Engineer: Which surface of the target does this binder cover?

Analyst: A mostly helical face, plus the neighbouring strand near the N-terminus, of a type II toxin-antitoxin system RelE/ParE family toxin from Blastopirellula. All structures here are predictions, and the binding verdicts are computed from them rather than measured.

Engineer: The target sequence is MSRLRYSADAKTDLTNIAAHIAGDEPIAARRWLSKLREKCRFIASQPDIGDVREELGSDIRATALGRYVIYFRHRASGVEIVRILPGDCDPMYQQL

The starting minibinder, 63 residues long, is HNMSVEEIRKKIKRLIYEGDELEIEVREGKDGIYIVLTFPFDDPDRPAEVMAVPLEDFIKINQ

Predicted starting complex, target first:
Amino acid sequence: MSRLRYSADAKTDLTNIAAHIAGDEPIAARRWLSKLREKCRFIASQPDIGDVREELGSDIRATALGRYVIYFRHRASGVEIVRILPGDCDPMYQQL
Amino acid sequence: HNMSVEEIRKKIKRLIYEGDELEIEVREGKDGIYIVLTFPFDDPDRPAEVMAVPLEDFIKINQ
């Protein structure tokens, strides 16, 4: 059974993004969180999705969610969400 | 007793490092909108930690 986990940095990214969206419109934050959960479940169920991003680290893959990019890797026990960053953010300057 | 924004920020940071997952929900209560954070743990004998944070405080935690 595939597990879904978040790194500490990804959890921080998640709270920051949710707070940012909720500051503008709380209903939008609820919708975004729902879409995020659906996408993460899909990532956990489909081992080949996303683009391989080896330059960012071993086994790193990326897929979009709106204006954000989800960075993840497959582990023996499932999927780890590594970071969630704005699409215009250069991941080479972020710690993965 | 209500937690200050700083106390909330510190607790969230601690729970982020203690747990493997984070669940966030937006909930409407009698007194306004709350952000409900759930921190499950790998230890099956340790219950998940749940925080209900008023929206106004949640927005401030990263300022």

Each mutant changes the binder and is compared with the parent sequence, meaning the best design so far. In the first strand, Ile24 rests against the target's Leu14, Thr15 and Leu33, and its backbone hydrogen-bonds to Arg37. How does Ile24Leu stack up against the parent?

Analyst: Ahead of it in predicted binding, so it becomes the parent. Leucine keeps the Leu14, Leu33 and Arg37 contacts. Elsewhere, binder Glu21 gains contact with target Tyr6, and binder Asn62 moves its hydrogen bond from Asn16 to Thr15. Shifting the side chain's branch point may let the strand settle better.

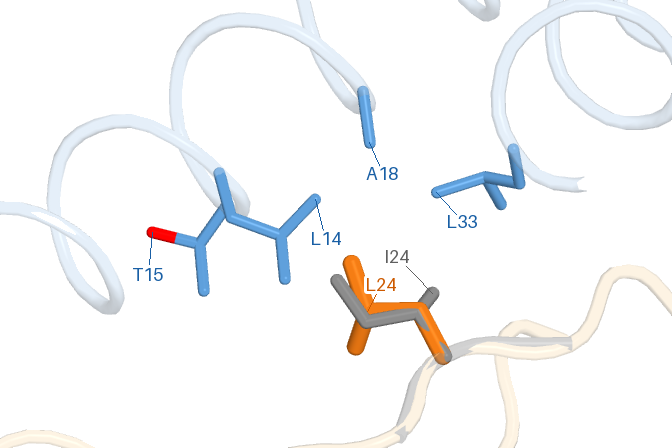
Ile24Leu near target Leu14, Thr15, Ala18 and Leu33, with the old side chain gray, the new one orange and target residues blue. Dashes in these pictures mark polar contacts in a single prediction; only those that persist from model to model count as bonds in the text.

Engineer: Lys60, in the second helix, has no steady target contact. Does Lys60Glu improve recognition?

Analyst: No, predicted recognition worsens sharply. Glutamate makes no steady contact either, but the binder shifts, losing contacts with the target's Tyr6, Pro26 and Ala29. Reversing the charge may disturb the binder itself, though the contacts don't establish a cause.

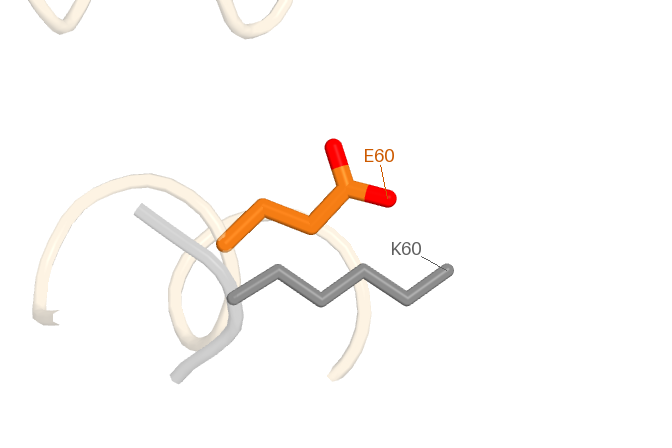
Lys60Glu, with the old binder overlaid on the new pose and no target residue near enough to draw.

Engineer: Leu24 lies against the target's Leu14 and Leu33. What's Leu24Glu likely to do to binding?

Analyst: It is expected to diminish it greatly. No reliable complex emerges, probably because a carboxylate pays heavily for shedding water between leucines.

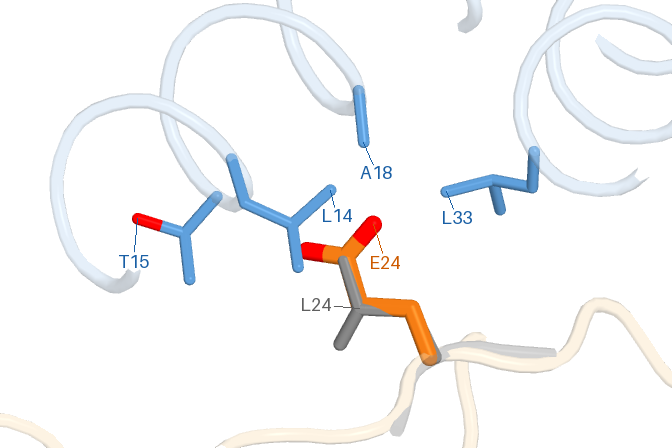
Leu24Glu overlaid on the parent's pose, near target Leu14, Thr15, Ala18 and Leu33.

Engineer: Further along that strand, Val26 contacts the target's Ala29 and Arg30, with a backbone hydrogen bond to Arg30. After Val26Glu, is the target bound more or less avidly?

Analyst: Far less avidly, the prediction suggests, and the binder's placement becomes uncertain. Despite the nearby arginine, this spot seems to need nonpolar packing.

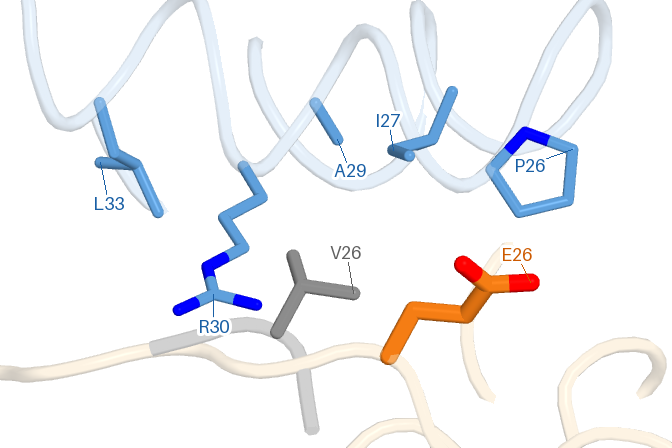
Val26Glu near target Pro26, Ile27, Ala29, Arg30 and Leu33.

Engineer: Glu28 forms a salt bridge with that same target Arg30. How does Glu28Gln compare with the parent?

Analyst: Roughly level in predicted binding, so the parent stays. Glutamine has no steady target contact, which suggests the bridge adds little, as is common when charges remain exposed to water.

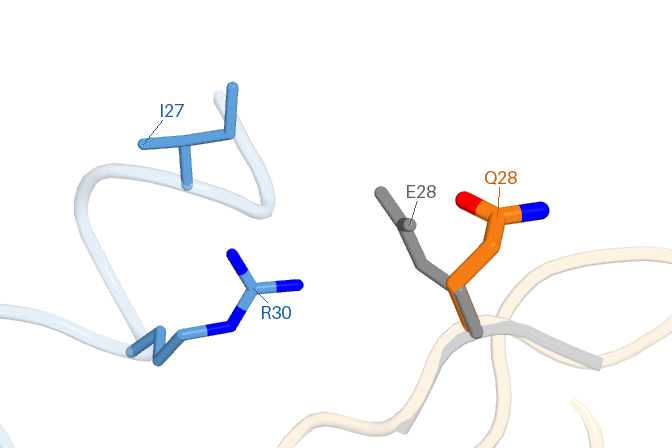
Glu28Gln near target Ile27 and Arg30.

Engineer: Does Leu24Ser, replacing the side chain against the target's Leu14 and Leu33, improve recognition?

Analyst: No, it is predicted to be much worse, with no dependable pose. Serine is uncharged, so charge alone can't explain this position's sensitivity. Losing hydrophobic surface would account for both serine and glutamate.

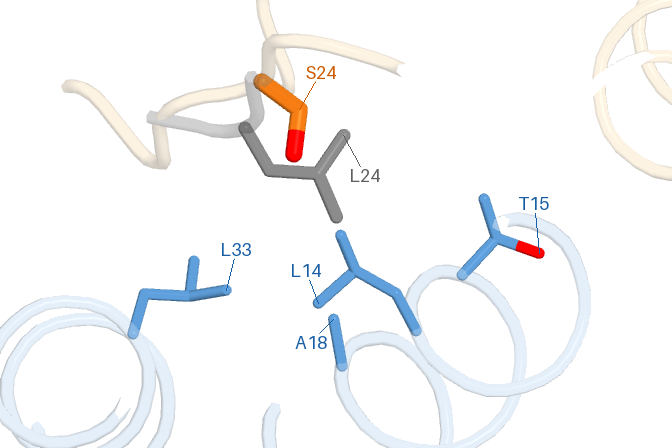
Leu24Ser overlaid on the parent's pose, near target Leu14, Thr15, Ala18 and Leu33.

Engineer: What's Val26Ala likely to do, where valine meets the target's Ala29 and Arg30?

Analyst: It is predicted to weaken binding severely; the model cannot place the binder with confidence. Alanine is nonpolar but small. Taken with glutamate, it suggests that valine's branched hydrocarbon matters, for filling the space and perhaps for stabilizing the strand.

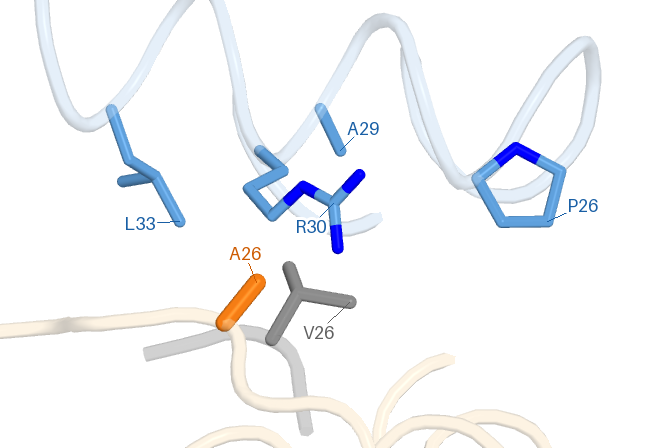
Val26Ala near target Pro26, Ala29, Arg30 and Leu33.

Engineer: Glu25 only grazes the target's Leu33. After Glu25Tyr, is binding more or less avid?

Analyst: Much less avid, by prediction, and no convincing complex forms. So marginal a contact doesn't explain that. The effect may lie within the binder.

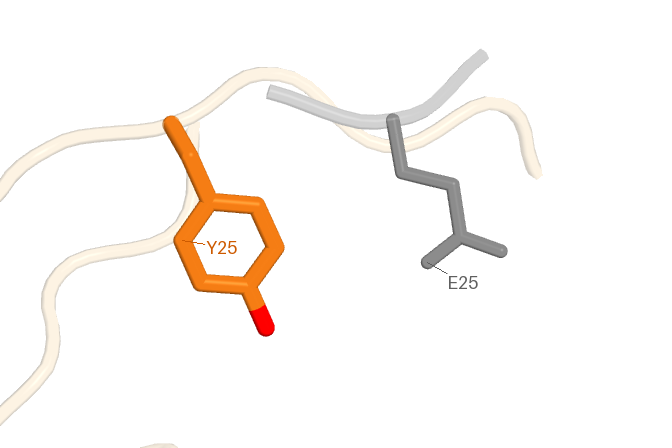
Glu25Tyr overlaid on the parent's pose, with no target residue close enough to show.

Engineer: Leu22, on the same strand, sits against the target's Lys11 and Leu14. Where does Leu22Tyr stand against the parent?

Analyst: Far behind in predicted binding, without a trustworthy pose. A rigid ring tipped with a hydroxyl is probably too bulky for the space leucine occupies.

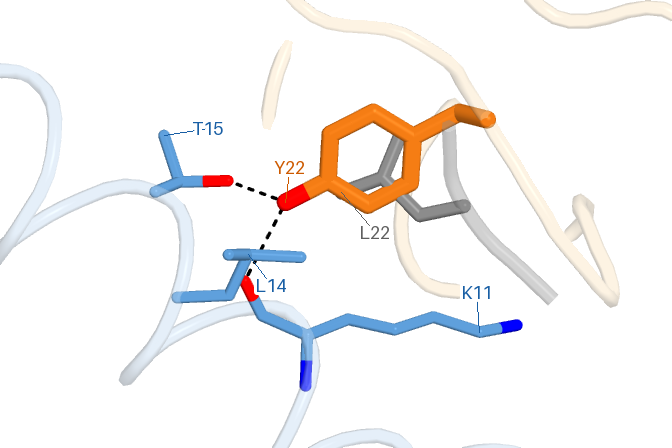
Leu22Tyr near target Lys11, Leu14 and Thr15.

Engineer: Pro40, in the second strand, makes no lasting contact with the target. Does Pro40Lys improve recognition?

Analyst: Yes, predicted recognition improves, and Lys40 joins Leu24 in the parent. Lysine makes no lasting contact either, so the interface offers no explanation. Replacing proline restores a backbone NH and might suit the strand better.

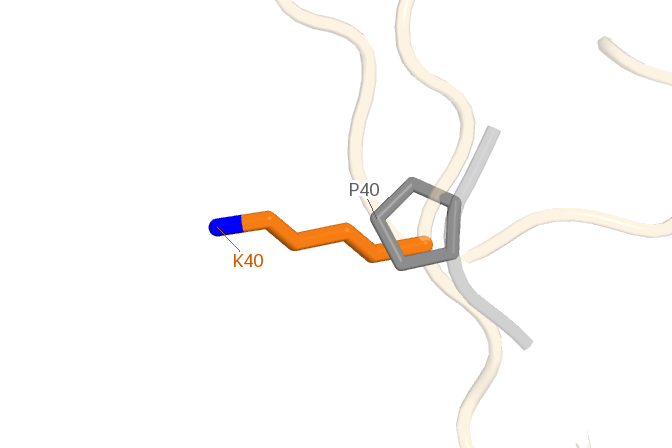
Pro40Lys, with no target residue within drawing range.

Engineer: Gly19, in the loop before the first strand, hydrogen-bonds through its backbone to the target's Lys11. What's Gly19Ser likely to do to binding?

Analyst: Likely enhance it, by prediction, and this change is carried forward too. Serine keeps the backbone bond and adds a side-chain hydrogen bond to Lys11. A small hydroxyl group seems well suited to meeting the lysine without crowding the loop.

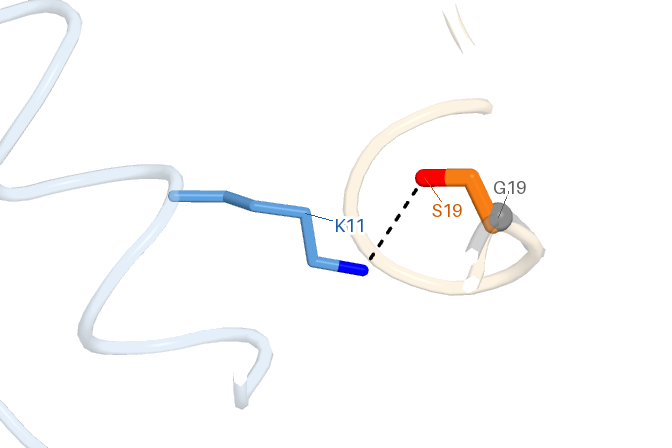
Gly19Ser beside target Lys11.

Engineer: Ser19 now holds the target's Lys11 by backbone and side chain. After Ser19Leu, does the binder bind more or less avidly?

Analyst: Far less avidly, it seems from the model, which finds no reliable pose. Leucine cannot supply the side-chain bond, but neither can glycine, which is tolerated. Its greasy bulk is the likelier problem.

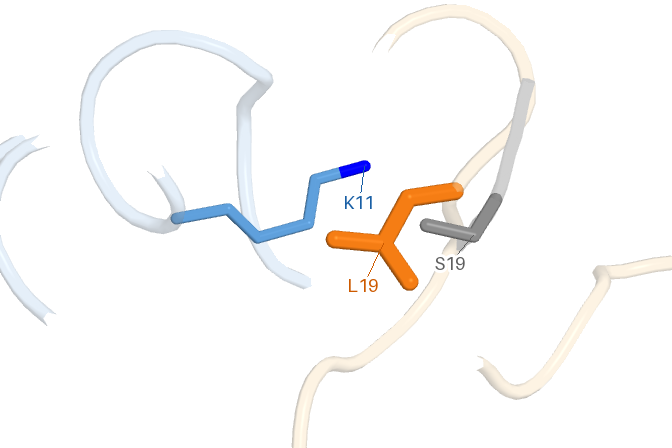
Ser19Leu overlaid on the parent's pose, beside target Lys11.

Engineer: Loop residue Asp42 forms salt bridges with the target's Arg3 and Arg5. How does Asp42Glu stack up?

Analyst: About level in predicted binding, and it isn't adopted. Glutamate keeps the Arg5 bridge and loses Arg3. Either the remaining pairing suffices or these bridges contribute little.

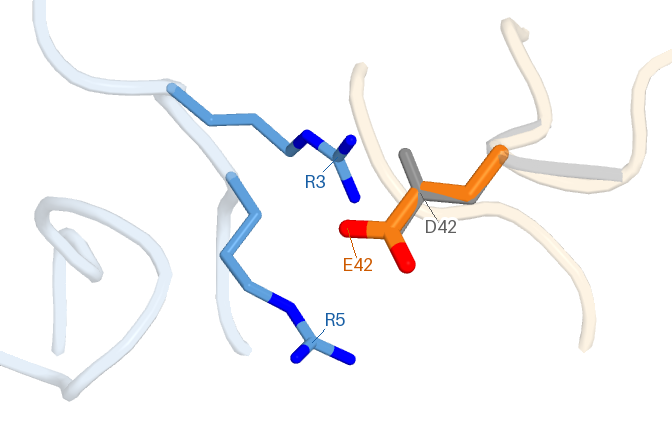
Asp42Glu near target Arg3 and Arg5.

Engineer: The binder's Leu37, in the second strand, just brushes the target's Thr15. Does Leu37Asn improve recognition?

Analyst: No, predicted recognition falls steeply. Asparagine still brushes Thr15, and binder Asp20 gains a salt bridge to target Arg5. But Asp20 loses its backbone pairing with Tyr6, while binder Glu21 and Leu22 lose their packing on Tyr6 and Leu14, respectively. Leu37 may support the first strand from within the binder.

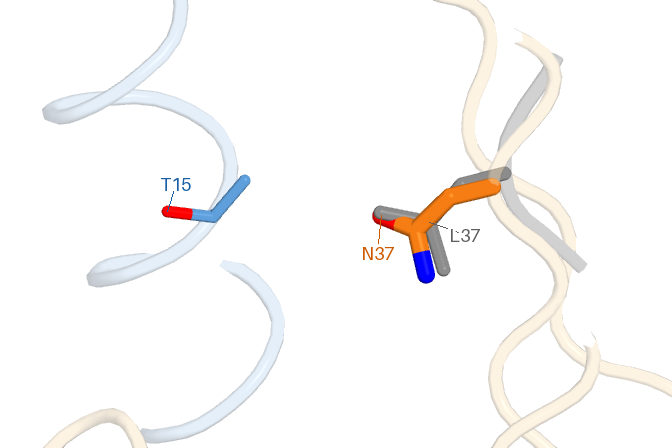
Leu37Asn near target Thr15.

Engineer: In the first helix, Ile16 nestles against the target's Ala8 and Lys11, and its backbone hydrogen-bonds to Lys11. What's the likely effect of Ile16Lys?

Analyst: Predicted binding is much weaker. The binder docks differently, with Lys16 only skimming the target's Arg30. Swapping a hydrophobic anchor for a positive charge beside the target's own lysine plausibly undoes the original arrangement.

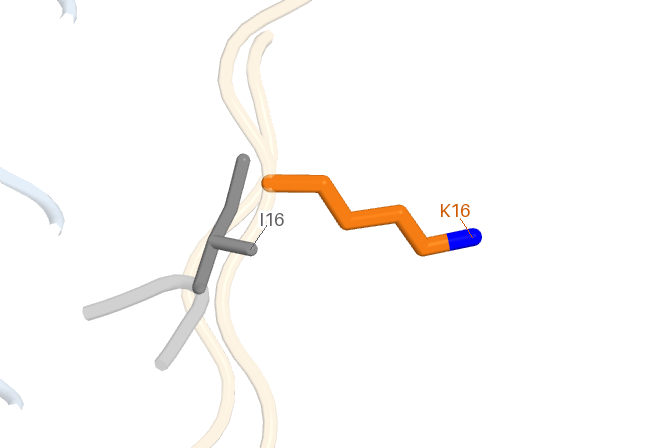
Ile16Lys, with the old binder overlaid on the new pose and no target residue near enough to draw.

Engineer: Phe58, in the second helix, covers the target's Thr15, Ala18 and Ala19. Is binding more or less avid after Phe58Tyr?

Analyst: Much less avid, according to the prediction. Tyrosine keeps the alanine contacts and hydrogen-bonds to Thr15's backbone. However, binder Asn62 loses its bond to Thr15, and binder Asp20 and Glu21 lose their hold on Tyr6. Making room for the hydroxyl may displace the binder, costing more than the new bond earns.

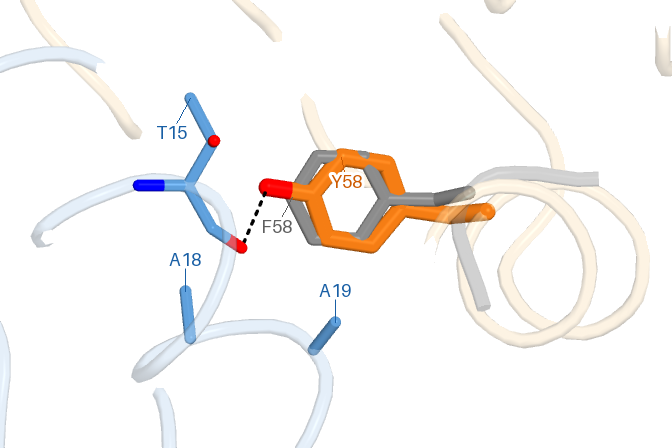
Phe58Tyr near target Thr15, Ala18 and Ala19.

Engineer: In the current parent, Leu24 touches the target's Leu14, Thr15 and Leu33, and retains its backbone bond to Arg37. How does Leu24Asp compare?

Analyst: It falls far behind in predicted binding, with no credible pose. Aspartate branches like leucine but is charged. Along with glutamate and serine, it points to a need for a sizeable hydrophobic side chain.

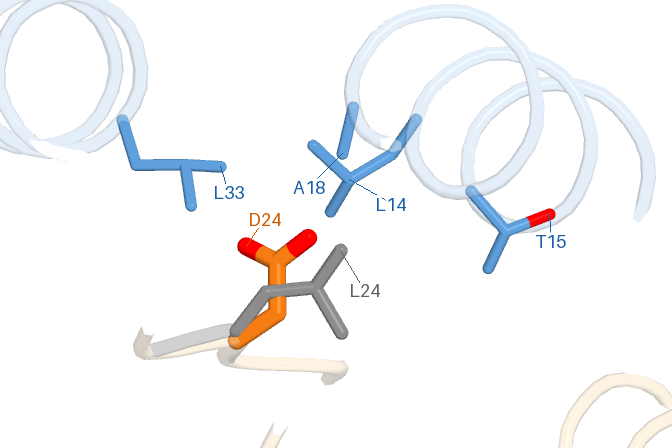
Leu24Asp overlaid on the parent's pose, near target Leu14, Thr15, Ala18 and Leu33.

Engineer: Ile59, in the second helix, leans on the target's Gly23. Does Ile59Gln improve recognition?

Analyst: No, predicted recognition worsens, though less drastically than with Leu24Asp. Glutamine only skims the target's Ala19 and Gly23, and the first strand loses contacts with Tyr6 and Leu14. Glycine leaves the helix surface open, and a nonpolar side chain probably covers it better than a flexible amide.

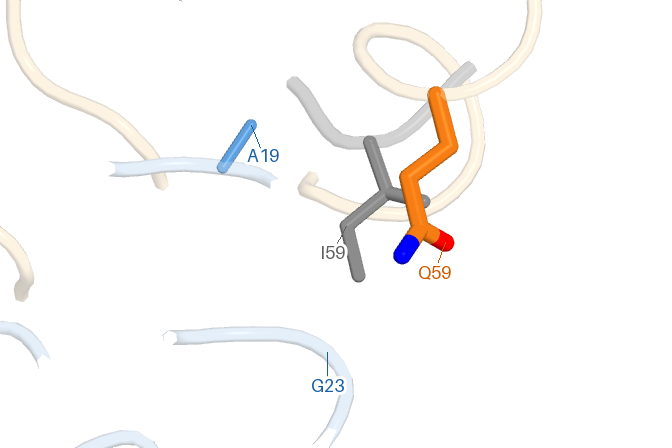
Ile59Gln near target Ala19 and Gly23.

Engineer: Which design comes out best overall?

Analyst: Gly19Ser + Ile24Leu + Pro40Lys, which has a confidently modelled interface and far better predicted binding than the start. Its sequence is HNMSVEEIRKKIKRLIYESDELELEVREGKDGIYIVLTFKFDDPDRPAEVMAVPLEDFIKINQ

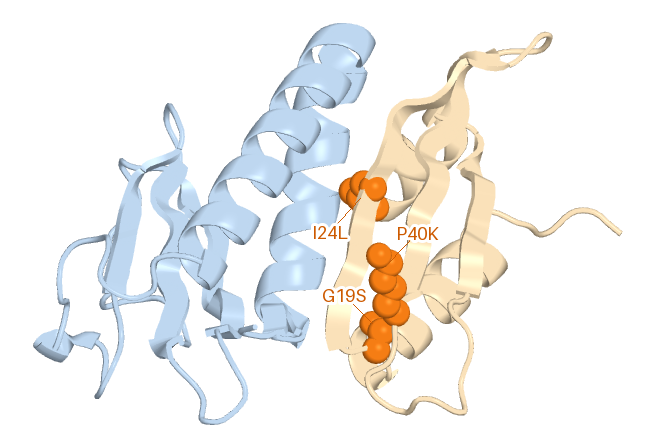
The final complex, with the target pale blue, the binder pale orange and side chains that differ from the start as orange spheres.

Engineer: So what does this target want from a binder?

Analyst: The predictions favor well-fitted hydrophobic side chains along its helices. The binder's first strand supplies Leu22 against the target's Lys11 and Leu14, Leu24 against Leu14, Thr15 and Leu33, and Val26 against Ala29 and Arg30. From the binder's helices, Ile16 covers the target's Ala8 and Lys11, Phe58 covers Thr15, Ala18 and Ala19, and Ile59 covers Gly23.

They also favor a small hydrogen-bonding serine at binder position 19, facing target Lys11, and intact backbone pairing between binder Asp20 and target Tyr6, whose loss accompanies several setbacks. The salt bridges from binder positions 28 and 42 look more forgiving. Away from direct packing, the preference is for lysine over proline at 40, and for keeping Glu25, Leu37 and Lys60.

What they disfavor is charged or polar replacements at the hydrophobic anchors, smaller side chains at 24 or 26, and extra bulk such as leucine at 19 or tyrosine at 22 or 58.